Engineer: The target is a DUF3256 family protein from Bacteroidales.

Target sequence: MKSNKITHTIAFFIIGLFTFVSSQAQEAKTLFINVPDSLCPLLTKVNREDCIDFLSSKMKAQVENRFGQKSEMTDLSKDYIRMQMTPETTWQMKVLALNDTTNVICTVATACAPACDSSIRFYTTDWKPLTADSFITLPVMNDFLLTPDSTAIYEFDEASRSADILLMKVDMNKENTELAVTLSTPDYMSKETAEKLKPFLRRPIVYQWKNGAFTK

Starting minibinder: MKVKFFMKLLEEKPSPKTFFKAFLTVIPQGKETAEEFFEKLREKFGEEFEEEIDELEKSMKEFFS

The predicted pose of the binder on its target:
């Protein structure tokens, strides 16, 4: 009964200990330390432990990863972690309540080259993969576009023709359950064509976690 | 992850150096993404860069073993 409690009585000790251990095991730091190496391949368990220890001591949480590069934990809270895995890649996790008794893990892996694109995945708290479609309907290209009236439709059609691949950057918020999706496709396009598309772009799309799913 | 996006960048300057840089951005994305990347890399560049791709894929398998 230590950290949430060193607490206890015989019958409620057993129930309280089980509940307390389950509660401890659901924090982002504990889940992160125990992530399978195949899902976090650049960081050893010692790397992950060190990042948490450094940040808890208000130190720069930088470690040497398995490629000999620097990785850094930039954010840690009870339910959120952000990692700079390499100079070009970031990783985020959030612990989210599926219902009153069950949590899920959402991870976002982002690579920038230099335009960014993200992969979002969902897991049980023992890191078994879940189908993402149960938890989010991601936007499509047209959700980011302001289709104009007839006076600008030809300019819109010309500019949007070059937007031929959907790139999206996904960011989760450290302090709440917001998930924001930003269209990255203009960063991939030539400077000229990106400028022509700019008047037709919407703001980032924001989801909230409600009733076990991200909804907008 | 849009593996197509990485392949388009590699088409402009294919080399062992650019393949390695792309590999570094793909490995943190996980095993499935990495396997898809190597499938596409072989499809596009396998004839000219077979040995270099084989060496990178061996490294990928070591990370996920």
């Amino acid at each position: 009964m230590k950290s949430n409690k060193i607490t206890h009585t015989i019958a409620f000790f057993i129930i309280g200990l089980f509940t307390f251990v389950s509660s401890q095991a659901q924090e982002a730091k504990t889940l992160f330390i125990n992530v399978p190496d195949s899902l976090c391949p650049l960081l050893t368990k010692v790397n992950r432990e060190d990042c948490i220890d450094f940040l808890s001591s208000k130190m720069k949480a930088q470690v040497e990863n398995r490629f000999g590069q620097k990785s850094e934990m930039t954010d840690l809270s009870k339910d959120y972690i952000r990692m700079q895995m390499t100079p070009e890649t970031t990783w985020q996790m959030k612990v989210l309540a599926l219902n009153d008794t069950t949590n899920v893990i959402c991870t976002v892996a982002t690579a920038c080259a230099p335009a960014c694109d993200s992969s979002i995945r969902f897991y049980t708290t023992d890191w078994k993969p879940l189908t993402a479609d149960s938890f989010i309907t991601l936007p499509v290209m047209n959700d980011f576009l302001l289709t104009p009236d007839s006076t600008a439709i030809y300019e819109f059609d010309e500019a949007s023709r070059s937007a031929d691949i959907l790139l999206m950057k996904v960011d989760m918020n450290k302090e709440n359950t917001e998930l924001a999706v930003t269209l990255s496709t203009p960063d991939y396009m030539s400077k000229e064509t990106a400028e022509k598309l700019k008047p037709f772009l919407r703001r980032p799309i924001v989801y909230q976690w409600k009733n076990g799913a991200f909804t907008k | 992850m849009k593996v197509k996006f990485f392949m388009k960048l590699l088409e402009e300057k294919p080399s062992p150096k650019t393949f390695f840089k792309a590999f570094l951005t793909v490995i943190p994305q996980g095993k499935e993404t990495a396997e898809e990347f190597f499938e596409k890399l072989r499809e596009k560049f396998g004839e000219e860069f077979e040995e270099e791709i084989d060496e990178l894929e061996k490294s990928m398998k070591e990370f996920f073993s």

Analyst: All structures and binding outcomes here are computed predictions, not measurements.

Engineer: What happens to binding if we go with K31P in the binder?

Analyst: Predicted binding weakens. K31 only grazes target S38, but the mutant has no reliable placement. Proline may disturb the binder's third helix.

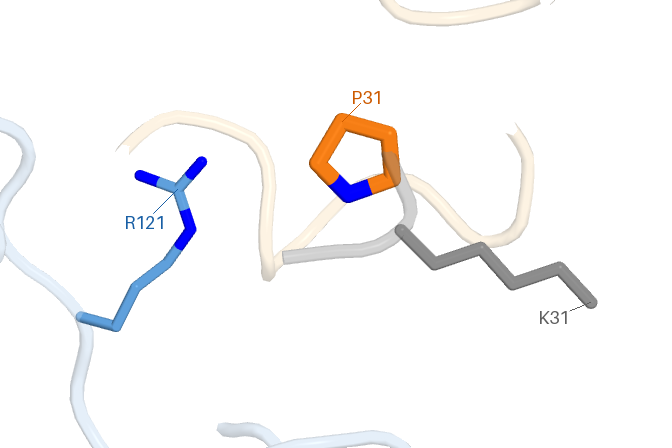
K31P near target R121, with the old side chain gray, the new one orange and target residues blue. In every panel, a dashed line is a polar contact in that particular model; the text follows the consensus of the predictions, so the two can differ.

Engineer: Would Q29V be a gain or a loss?

Analyst: A predicted loss. Q29 lightly touches target A109, A111, S119 and R121. The mutant's position is uncertain, but valine may be too short and nonpolar for this site.

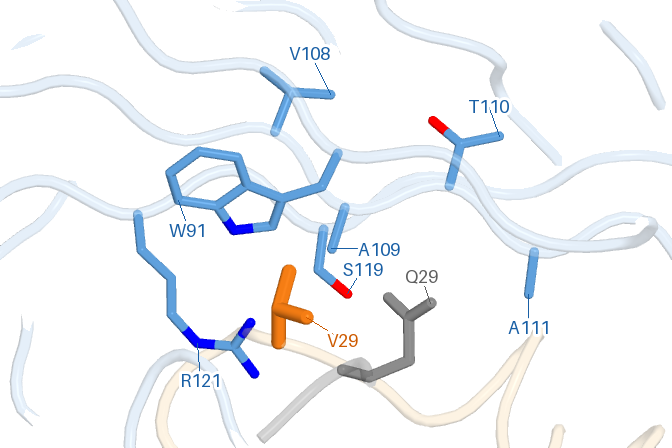
Q29V laid onto the parent's pose, near target A109, S119 and R121.

Engineer: Is the T25Y, F63N mutant a stronger binder than the parent?

Analyst: No, it is predicted to be weaker. T25 rests against target E88 and T89, and F63 against target P41, L42, R66 and F67. With no dependable model of the mutant complex, either change could be responsible.

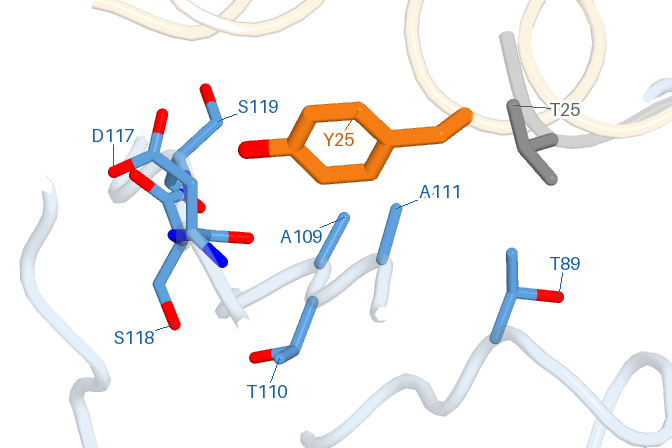
T25Y near target T89, A111 and S119.

Engineer: What happens with F5D, I27V, Q29K and F63I together?

Analyst: Predicted binding is roughly unchanged, so the parent stays. Binder positions 5, 27 and 63 lose their steady contacts, and K29 approaches the like charge of target R121. The binder sits differently, however, so this says little about the original interface.

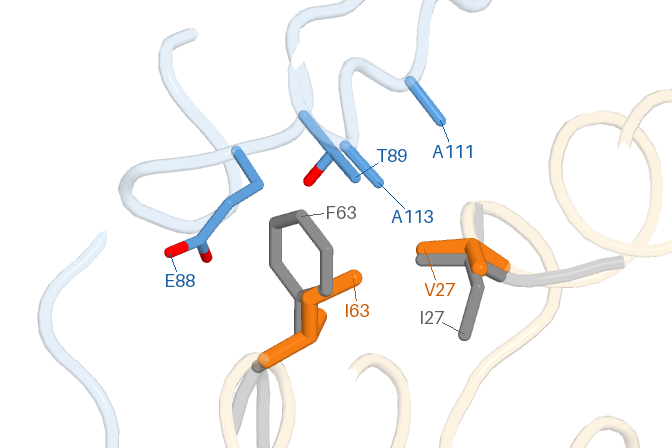
F63I and I27V, with the parent laid onto the new pose, near target E88, T89, A111 and A113.

Engineer: Would K8W be a gain or a loss?

Analyst: A computed loss. K8 forms a salt bridge with target D164 and a hydrogen bond to target Y188. Losing the charge may be the cost, though the mutant cannot be placed reliably.

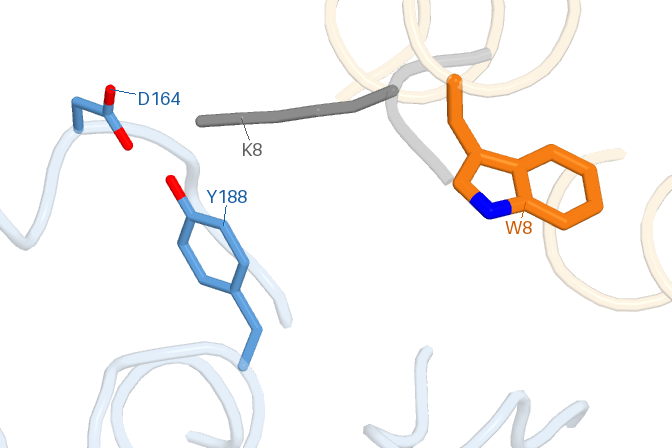
K8W beside target D164 and Y188.

Engineer: Is the F5Y mutant stronger than the parent?

Analyst: Yes, far stronger by prediction, and it becomes the parent. Tyrosine keeps the ring's contacts with target A115, L167 and Y188 and adds a hydrogen bond to the target's A113 backbone. Both it and binder K8 now reach target I165. The hydroxyl plausibly anchors the ring in this largely nonpolar patch.

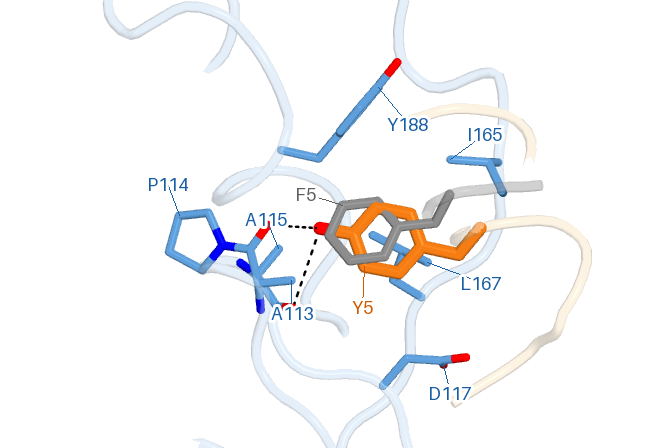
F5Y among target A113, A115, I165, L167 and Y188.

Engineer: What happens if we add P28Q and F63I?

Analyst: Predicted binding improves, and both carry forward. P28 lies against target L42 and F67, whereas Q28 meets target L42 and M85 and hydrogen-bonds to T89. Binder I63 retains only target P41. Elsewhere, binder K21 pairs with target E88, and binder F23 reaches target F67. These contacts may outweigh the lost ring, but neither change is isolated.

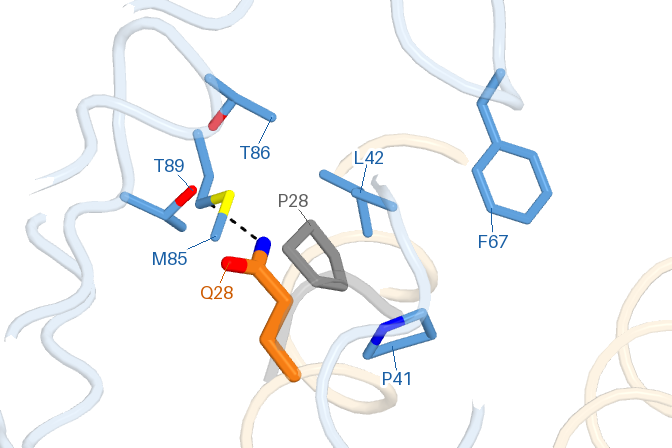
P28Q among target L42, F67, M85 and T89.

Engineer: Would L24R be a gain or a loss?

Analyst: A predicted loss. Arginine keeps leucine's contacts with target F67 and Q69, adding a hydrogen bond to Q69 and a salt bridge to target E88. The contacts don't explain the decline.

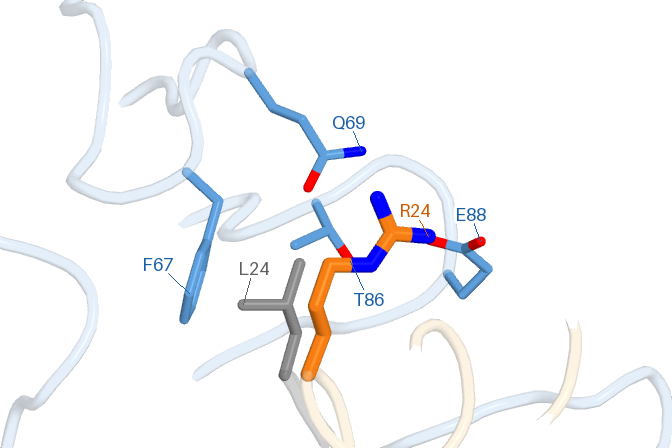
L24R beside target F67, Q69 and E88.

Engineer: Does reverting with Y5F give a stronger binder?

Analyst: No, an equivalent one in the predictions, and Y5 stays. Phenylalanine still touches target L167 and Y188 but loses the hydrogen bonds to the target backbone at A113 and A115. The hydroxyl's value apparently depends on the rest of the binder.

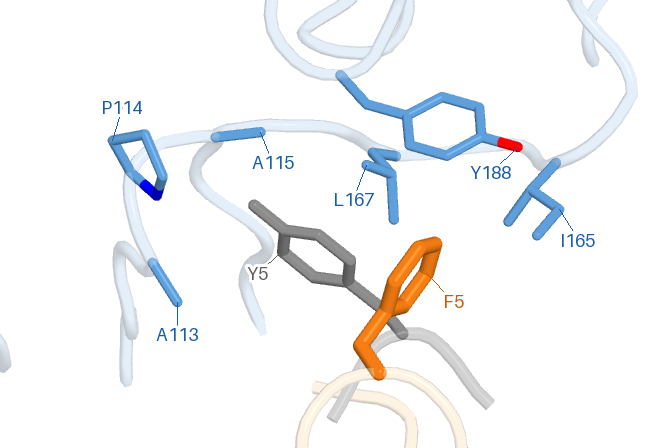
Y5F among target A113, A115, L167 and Y188.

Engineer: What happens with F6L, I27V, Q28P and S59K?

Analyst: Modelled binding gets weaker. Binder P28 loses the hydrogen bond to target T89, and the shorter V27 no longer reaches target L42. Binder positions 6 and 59 make little or no contact either way. A looser second helix is a plausible cause, though binder K8 also lets go of target Y188.

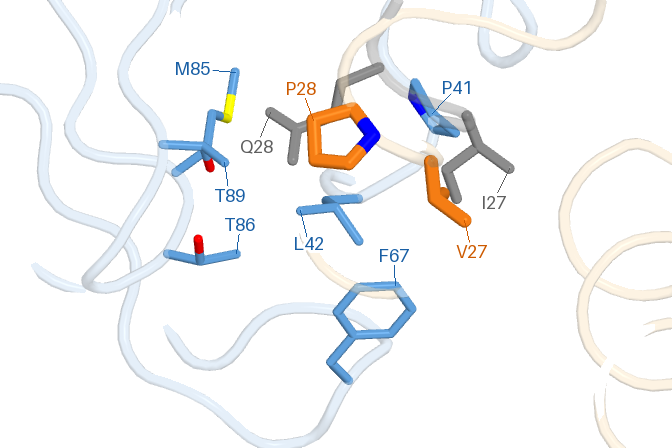
Q28P and I27V near target P41, L42, F67 and T89.

Engineer: Would Y5I, K8F, F23E and Q28G be a gain or a loss?

Analyst: A large predicted loss. The parent's residues hydrogen-bond to target A113, A115, Y188 and T89 and lean on target F67. The mutant has no trustworthy placement, perhaps because several footholds go at once.

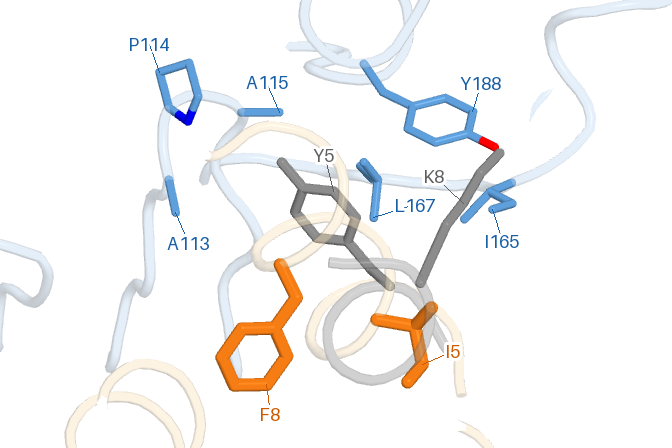
Y5I and K8F near target A113, A115 and Y188.

Engineer: Is the Q28V mutant stronger than the parent?

Analyst: No, it is predicted to be equivalent, so Q28 stays. Valine keeps the contacts with target L42 and M85 without the hydrogen bond to T89, suggesting that bond is dispensable.

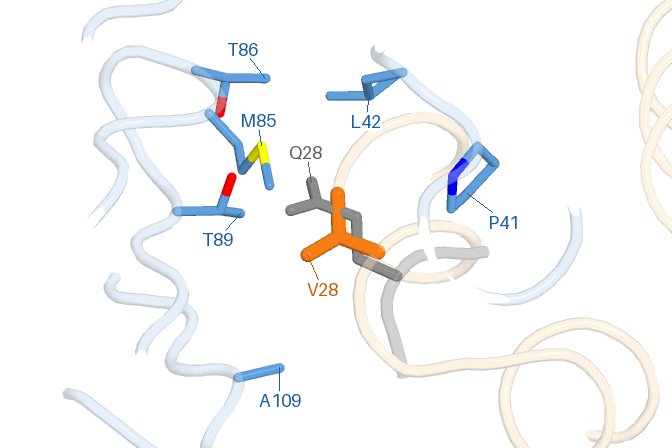
Q28V beside target L42, M85 and T89.

Engineer: What happens if we go with L9V?

Analyst: Computed binding improves, making this the parent. Both side chains touch target A113, and binder F6 now does too. The smaller valine may let the first helix settle closer.

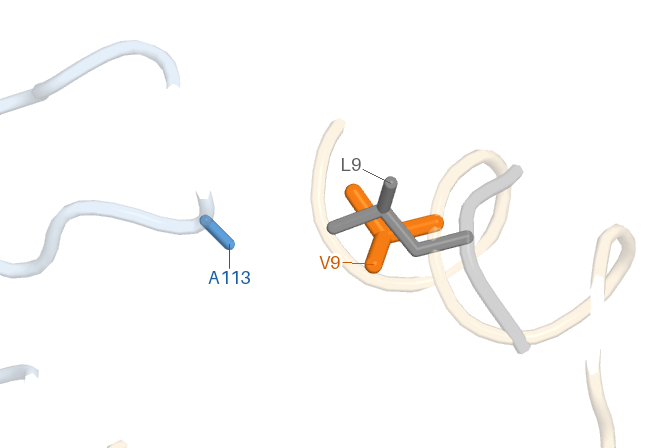
L9V beside target A113.

Engineer: Would V9Y with F20I be a gain or a loss?

Analyst: A predicted loss. Binder Y9 still meets target A113, while I20 loses phenylalanine's faint contact with target F67 and Q69. Bulk at position 9 may be unwelcome, but either change could matter.

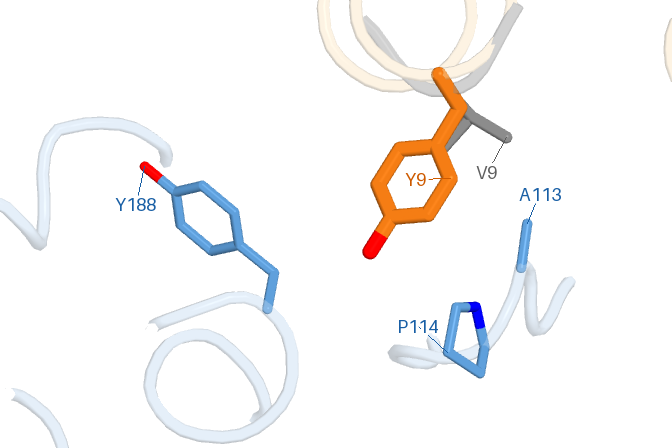
V9Y near target A113, P114 and Y188.

Engineer: Is a mutant with K4E, E12G, P14K and Q29R stronger?

Analyst: No, its predicted binding is equivalent, and the parent stays. R29 trades glutamine's hydrogen bond to target S119 for a salt bridge and backbone hydrogen bond with target D117. Binder M1 and K2 lose backbone hydrogen bonds, possibly offsetting that. Binder E4 still touches target I165, and positions 12 and 14 make no steady contact.

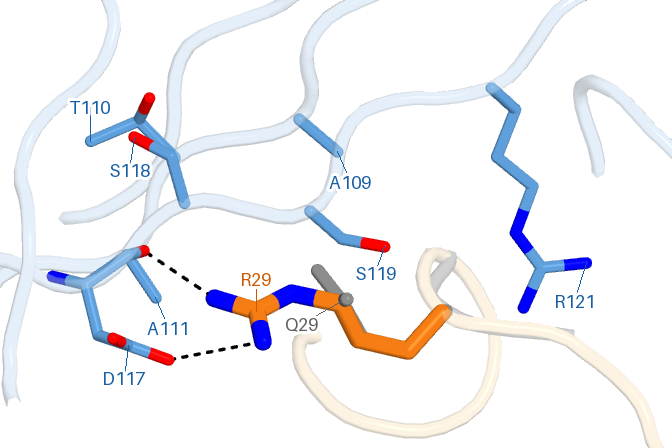
Q29R near target D117, S119 and R121.

Engineer: What happens with Y5R and L24I?

Analyst: Predicted binding weakens. R5 still hydrogen-bonds to the target backbone but loses the ring's packing against target A115 and Y188. Binder I24 keeps target F67 and exchanges Q69 for L42. The missing ring is a plausible cause, though not isolated.

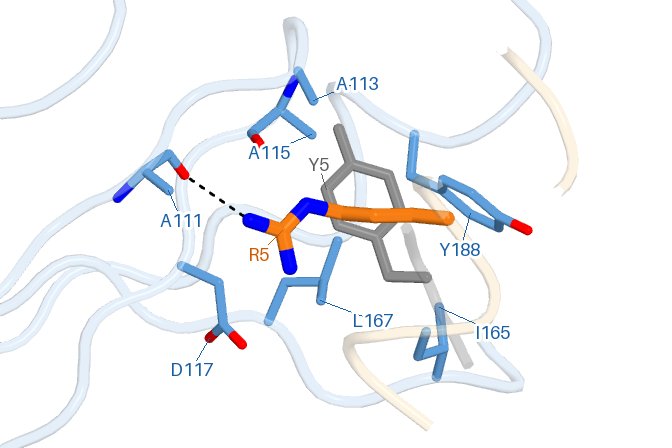
Y5R among target A111, A115, L167 and Y188.

Engineer: Would F6L, L24I, T25I and E50K be a gain or a loss?

Analyst: A predicted gain, and all four are kept. Binder I24 again meets target L42 and F67, position 25 moves from target T89 to A111, and binder F20 settles against F67. Binder L6 makes less contact than phenylalanine, and position 50 has no steady contact. Better nonpolar packing along the second helix may explain it, but no single change earns the credit.

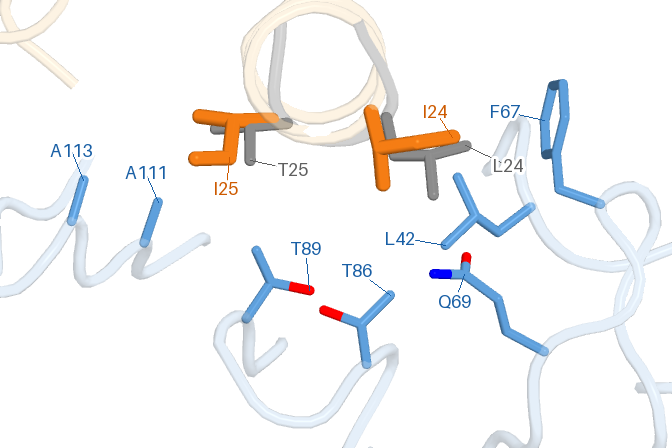
L24I and T25I near target L42, F67, T89 and A111.

Engineer: Which design is best overall?

Analyst: That mutant, which is predicted to bind far better than the start. It carries F5Y, F6L, L9V, L24I, T25I, P28Q, E50K and F63I.

Final sequence: MKVKYLMKVLEEKPSPKTFFKAFIIVIQQGKETAEEFFEKLREKFGEEFKEEIDELEKSMKEIFS

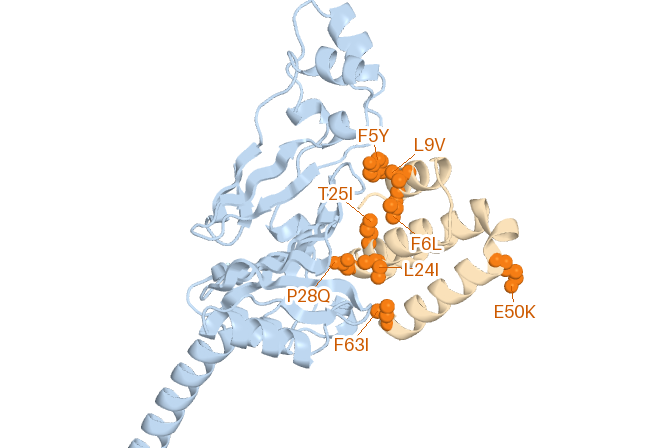
The final complex, with the target pale blue, the binder pale orange and side chains that differ from the start as orange spheres.

Engineer: What does this target want from a binder?

Analyst: The predictions favor covering two nonpolar patches. Target A115, I165, L167 and Y188 suit an aromatic ring at binder position 5, with tyrosine matching or beating phenylalanine. Nearby, binder position 9 does better with compact valine than leucine. Target P41, L42 and F67 suit hydrophobic residues at binder positions 20, 23, 24 and 27, while glutamine or valine at 28 reaches target L42 and M85.

In the best model, binder M1, K2 and Q29 add polar contacts along the target strand bearing D117, S119 and R121, and position 29 seems to prefer a long polar side chain. The predictions disfavor tryptophan at binder position 8, valine at 29, proline at 31, and arginine at 24 despite its added salt bridge.